# Designing a nanobody against a response regulatory domain

Our target was a response regulatory domain-containing protein from Pseudomonadota.

Target sequence: MPPFAGVRVLVVEDEGAIAMLIEEMLEDFGCEVVASVARLATARDEASAAHIDLAILDVNLAGERVFPVAEILRDRGIAFLFSTGYGASGVPVEFAGCPVLHKPFSENELLQRMTQALRR

Starting nanobody, numbered sequentially along the chain: QLQLVESGGGLVQAGGSMRLSCAASGTVSIIMMGWHRQAPGKQRELVARIGRRRTEYDDSVKGRFTISRDNTKNTVYLQMNSLKVEDTAVYYCAATVFVMDDGGEFEEYWGQGTQVTVSS

Every structure and change in binding described here was predicted by computation, not observed in an experiment.

## Design 1

We began with two binder replacements: isoleucine 31 to phenylalanine and arginine 53 to tyrosine. Ile31 rested against target Leu21, while Arg53 formed salt bridges with target Glu27 and Asp28.

The variant's predicted binding paralleled that of the starting nanobody, which remained our working design. Phe31 still met Leu21, and Tyr53 lay along the acidic residues and hydrogen-bonded to Asp28, perhaps compensating for the lost charge.

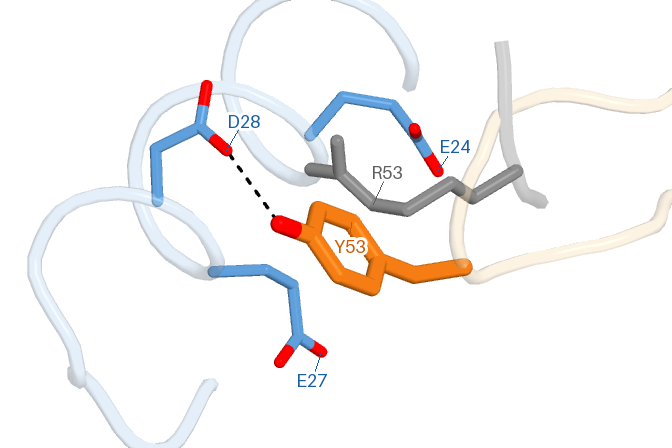
Arginine 53 to tyrosine, with the old side chain gray, the new one orange, and target Glu24, Glu27 and Asp28 blue. Here and below, any dashes link polar atoms that lie close in one sampled model; the discussion ignores those that don't recur across predictions.

## Design 2

In the binder's CDR3 came glycine 104 to proline and phenylalanine 106 to tryptophan. The glycine had only grazed target Pro104, and the phenylalanine touched target Leu21.

Predicted affinity increased, and we kept both replacements. The new proline met target Phe105 and Ser106, while the tryptophan spanned target Leu21, Lys103, Pro104 and Phe105. Its larger ring probably covered more surface between the target's helix and loop.

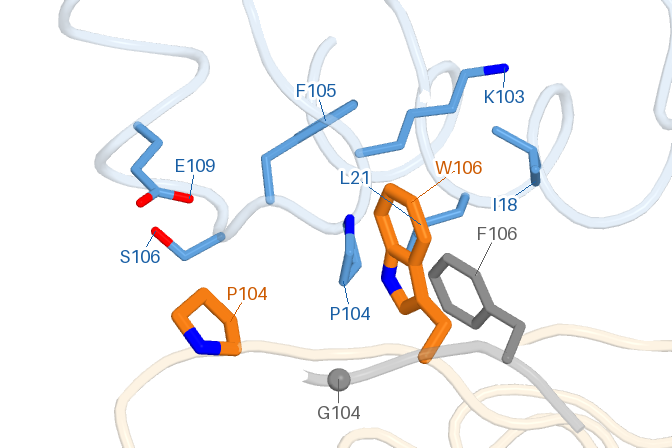
Glycine 104 to proline and phenylalanine 106 to tryptophan, near target Leu21 and Lys103 through Ser106.

## Design 3

Next was methionine 32 to valine, in CDR1. The methionine had leaned on target Ala17, Met20 and Leu21.

The prediction was an improvement in affinity over the working design, so valine stayed. It retained only Ala17, while binder Phe98 regained contact with target Pro104. Why would touching less help? A short, branched side chain may have fitted more comfortably against the helix.

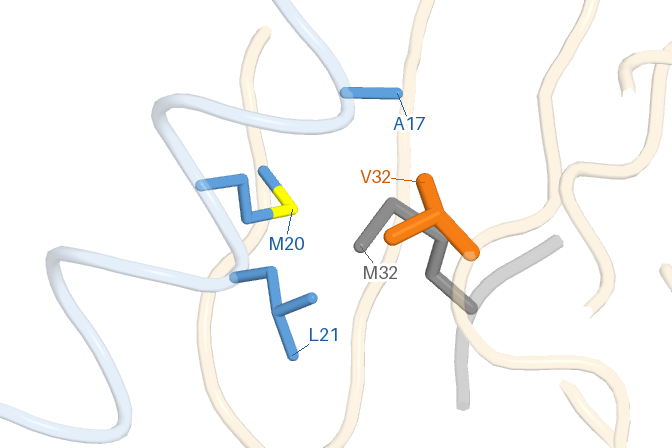
Methionine 32 to valine, beside target Ala17, Met20 and Leu21.

## Design 4

This design paired glycine 51 to alanine with tryptophan 106 to glutamine. Gly51 skimmed target Met20 and Glu24, whereas Trp106 covered target Ile18, Leu21 and Lys103 through Phe105.

In modelled binding, the pair underperformed the working design and was dropped. The nanobody shifted, with Ala51 against Met20 and Gln106 hydrogen-bonded to target Glu15. Losing the broad aromatic surface was a plausible cause, although alanine may have contributed.

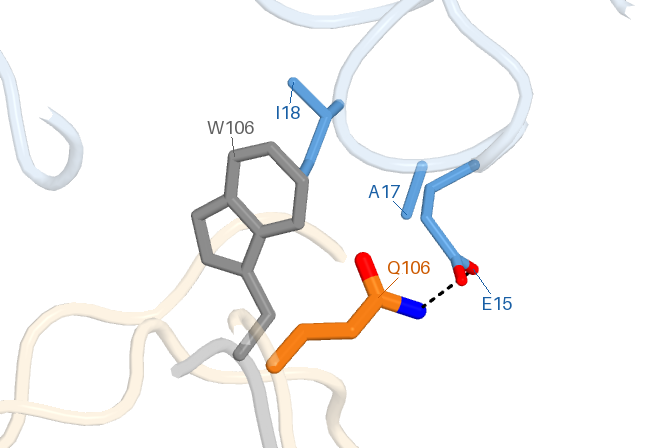
Tryptophan 106 to glutamine, with the old binder overlaid on the new pose near target Glu15, Ala17 and Ile18.

## Design 5

In CDR2 we had arginine 52 to tyrosine and arginine 53 to histidine. Arg52 made salt bridges to target Glu24, Asp28 and Glu107, and Arg53 to target Glu27 and Asp28.

Computed affinity decreased sharply, so the arginines stayed. Both new residues held backbone hydrogen bonds to Glu24, but the salt bridges vanished. In this version of the binder, giving them all up at once probably cost more than the rings returned.

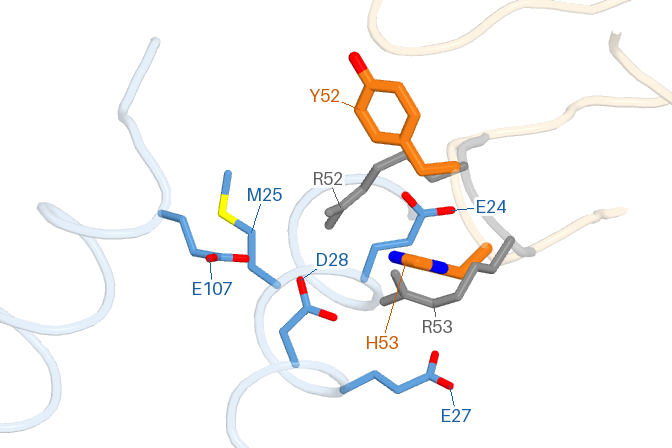
Arginine 52 to tyrosine and arginine 53 to histidine, facing target Glu24, Glu27, Asp28 and Glu107.

## Design 6

Then came phenylalanine 98 to valine, where the binder's ring had rested on target Pro104.

Expected affinity showed no real departure from the working design, which we retained. Val98 made no lasting contact with the target, suggesting that the ring had contributed little.

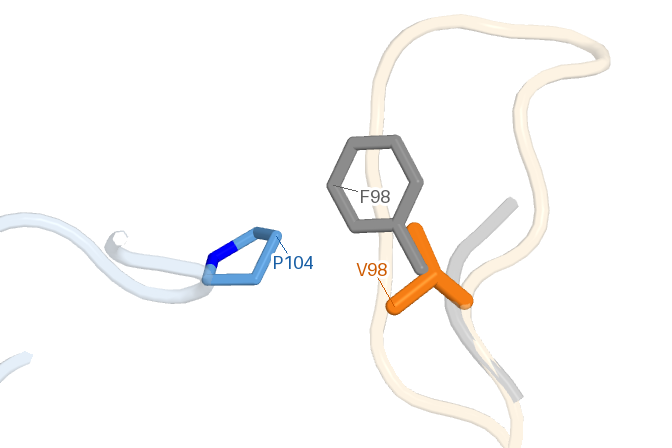
Phenylalanine 98 to valine, near target Pro104.

## Design 7

Here the replacements were valine 32 to isoleucine and threonine 55 to isoleucine. Val32 touched target Ala17, and Thr55 hardly reached target Met20.

Predicted binding matched the working design's, and neither was adopted. Ile32 met Met20 instead of Ala17, Ile55 remained peripheral, and some contacts elsewhere lapsed, including binder Arg52's bridge to target Glu107. Position 32 apparently tolerated a slightly larger branched residue.

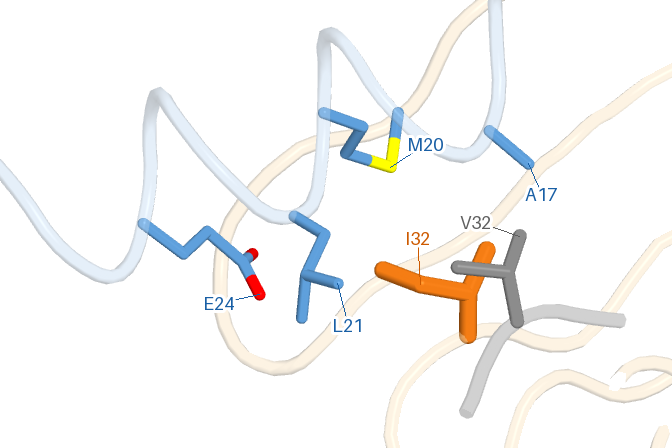
Valine 32 to isoleucine, beside target Ala17, Met20, Leu21 and Glu24.

## Design 8

We returned to CDR2 with arginine 52 to histidine and arginine 53 to lysine. Between them, the arginines had paired with target Glu24, Glu27, Asp28 and Glu107.

Modelled affinity decreased, and the variant was set aside. Lys53 kept a salt bridge to Asp28, but His52 held only its backbone bond to Glu24. Lysine's charge probably preserved just part of the attraction to this acidic patch.

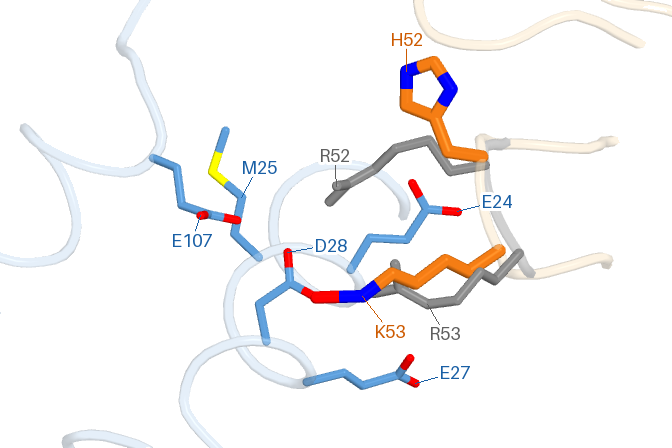
Arginine 52 to histidine and arginine 53 to lysine, facing target Glu24, Glu27, Asp28 and Glu107.

## Design 9

What about arginine 53 to tryptophan, on its own? Recall that this arginine bridged to target Glu27 and Asp28.

The affinity prediction was essentially no change, so the working design stood. Trp53 lay against target Glu24 and Glu27 and kept the backbone bond to Glu24. With binder Arg52 present, the charge at position 53 seemed dispensable.

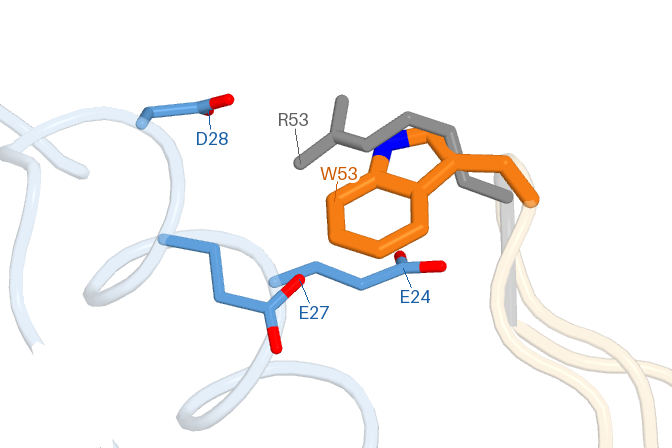
Arginine 53 to tryptophan, beside target Glu24, Glu27 and Asp28.

## Design 10

This design combined arginine 53 to serine with threonine 96 to phenylalanine. Arg53 paired with target Glu27 and Asp28, while Thr96, in CDR3, only brushed target Ala17 and Ile18.

In predicted binding, the variant outperformed the working design and took its place. Phe96 settled against Ala17 and Ile18, and Ser53 hydrogen-bonded to Glu27. Binder Arg52 lost its bridges to target Glu24 and Glu107 but gained a bond to Glu24's backbone. Covering the nonpolar patch may have driven the gain, though neither replacement was tested alone.

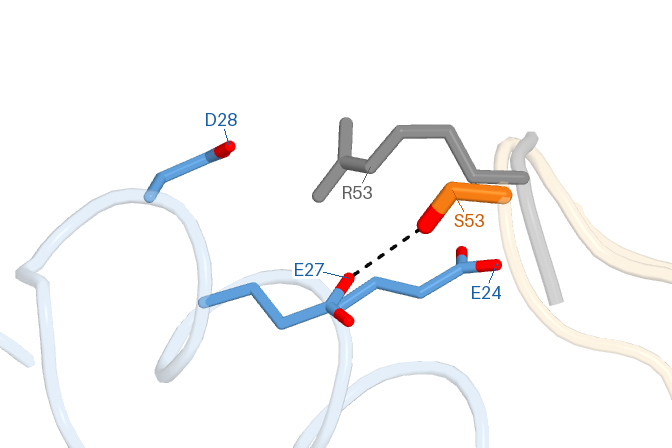
Arginine 53 to serine, beside target Glu24, Glu27 and Asp28.

## Design 11

Back in CDR1, we had isoleucine 31 to leucine, at the residue touching target Leu21.

Computed affinity increased, and leucine was carried forward. It touched the same Leu21, while binder Arg54 lost its packing against target Glu27. The contacts did not explain the gain, though leucine's different branching may have fitted better.

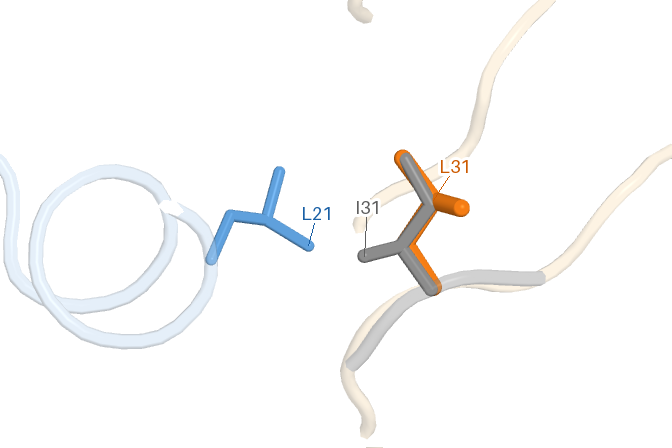
Isoleucine 31 to leucine, beside target Leu21.

## Design 12

Next came tryptophan 106 to phenylalanine. The tryptophan stretched from target Ile18 and Leu21 across to Lys103, Pro104 and Phe105.

The prediction was a decline in affinity from the working design, so tryptophan stayed. The smaller ring lost Lys103 and Phe105, although binder Pro104 now touched target Pro104. This single replacement showed that tryptophan mattered in itself, probably through its longer reach.

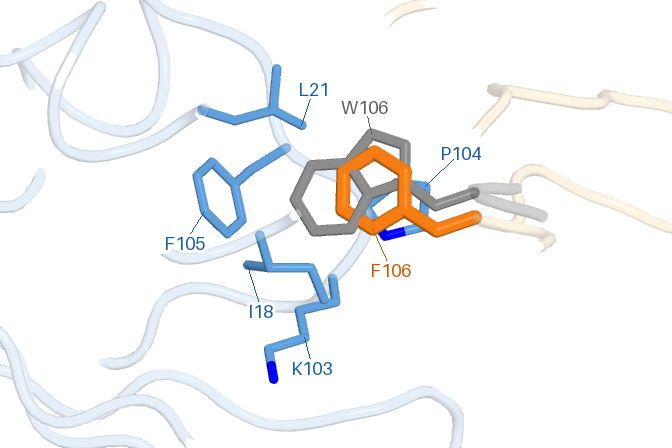
Tryptophan 106 to phenylalanine, among target Ile18, Leu21 and Lys103 through Phe105.

## Design 13

Methionine 100 to isoleucine changed a CDR3 residue that had no persistent target contact.

Modelled binding paralleled the working design's, and we kept methionine. Isoleucine found no stable partner either, presumably because this position lay outside the interface.

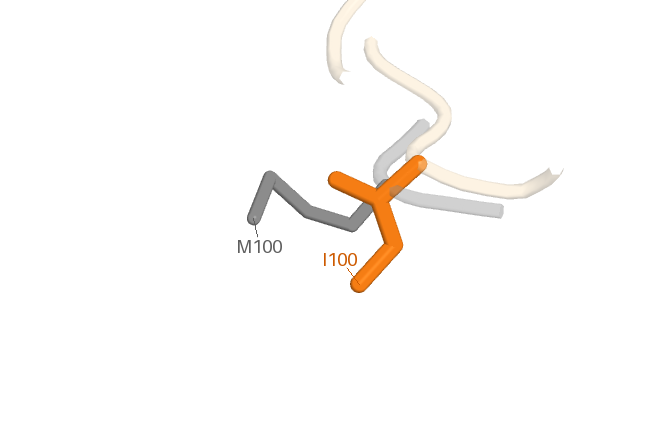
Methionine 100 to isoleucine, with no target residue near enough to draw.

## Design 14

Then we had serine 53 to threonine. The serine hydrogen-bonded to target Glu27 and, through its backbone, to target Glu24.

Predicted affinity was maintained, and serine stayed. Threonine made the same bonds, although binder Arg52 lost its packing against Glu24. Either small hydroxyl side chain seemed to serve.

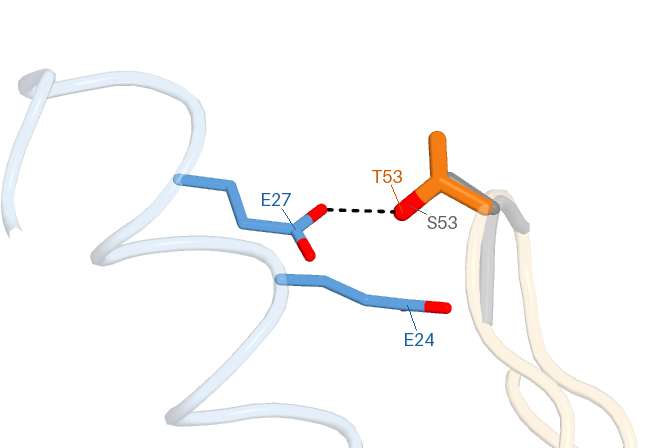
Serine 53 to threonine, beside target Glu24 and Glu27.

## Design 15

Phenylalanine 96 to tyrosine added a hydroxyl to the ring lying on target Ala17 and Ile18.

Expected affinity showed a decline from the working design, so we kept phenylalanine. Tyr96 touched the same residues, leaving no clear explanation in the contacts. Its hydroxyl may have been costly to draw out of water into a nonpolar setting.

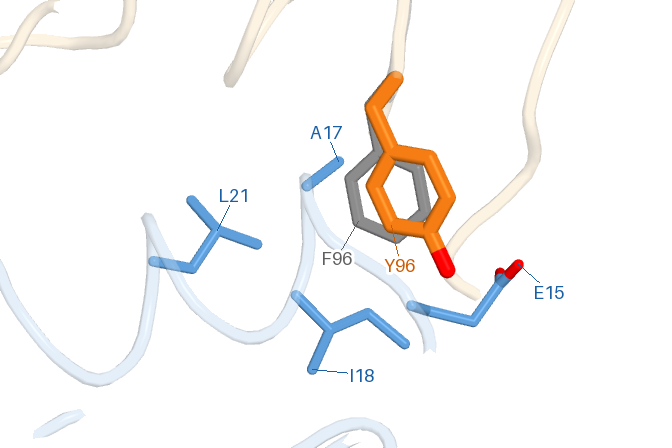
Phenylalanine 96 to tyrosine, near target Glu15, Ala17, Ile18 and Leu21.

## Design 16

With phenylalanine 98 to methionine, we revisited the ring against target Pro104.

Computed binding was on a par with the working design's, and the replacement was not kept. Methionine also touched Pro104. Together with the earlier valine, this suggested a permissive position.

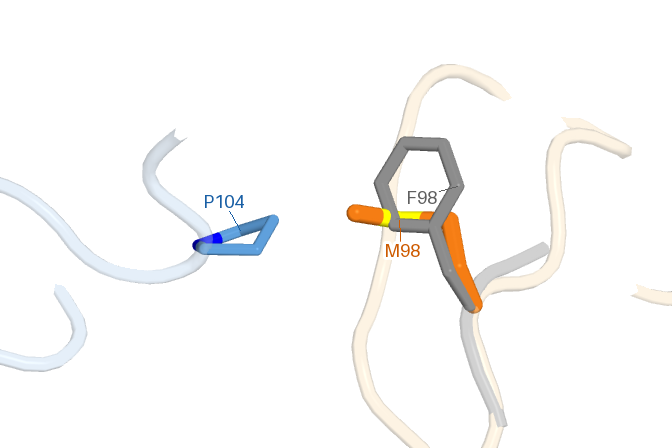
Phenylalanine 98 to methionine, near target Pro104.

## Design 17

Here arginine 52 to tyrosine came with threonine 55 to isoleucine. Arg52 hydrogen-bonded to target Glu24 and bridged to target Asp28, while Thr55 grazed target Met20.

Predicted affinity was maintained, and the working design stood. Tyr52 preserved the Glu24 contacts and hydrogen-bonded to Asp28, and Ile55 stayed marginal. Notice the contrast with design 5, where Tyr52 held only a backbone bond. The need for arginine apparently depended on the surrounding residues.

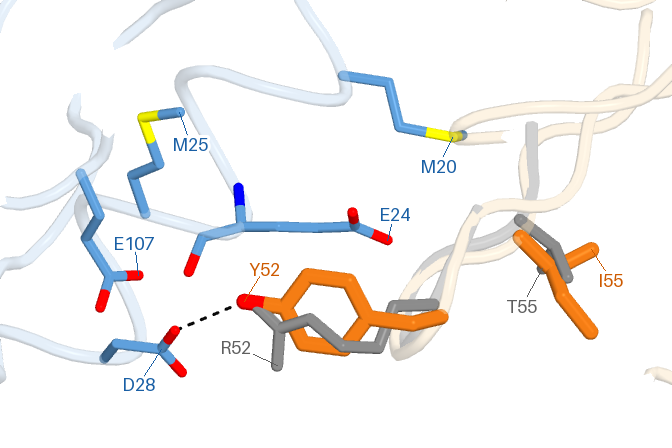
Arginine 52 to tyrosine and threonine 55 to isoleucine, near target Met20, Glu24 and Asp28.

## What this target wants from a binder

The best overall was design 11, with predicted binding far better than at the start. It carried the new residues Leu31, Val32, Ser53, Phe96, Pro104 and Trp106.

Final sequence: QLQLVESGGGLVQAGGSMRLSCAASGTVSILVMGWHRQAPGKQRELVARIGRSRTEYDDSVKGRFTISRDNTKNTVYLQMNSLKVEDTAVYYCAAFVFVMDDGPEWEEYWGQGTQVTVSS

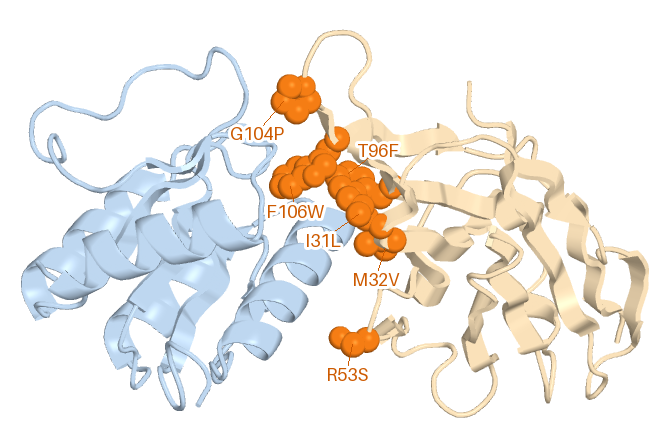
The final complex, with the target pale blue, the binder pale orange, and side chains that differ from the start as orange spheres.

So what did we learn? Against the target's nonpolar surface around Ala17, Ile18 and Leu21, the predictions favored leucine at binder position 31, a compact branched residue at 32 and phenylalanine at 96. They favored tryptophan at 106 to reach the neighboring target loop. Binder Pro104 accompanied that gain but was never tested alone, while positions 55, 98 and 100 tolerated the replacements tried.

Against the target's acidic stretch from Glu23 to Asp28, the favored designs used backbone hydrogen bonds from binder positions 52 to 54, with Arg54 unchanged throughout. Position 53 accepted varied side chains, and 52 was served by arginine or, in the final setting, a tyrosine that reached target Asp28.

The predictions argued against shrinking binder Trp106, adding a hydroxyl to Phe96, or replacing Arg52 and Arg53 together without making up their lost contacts.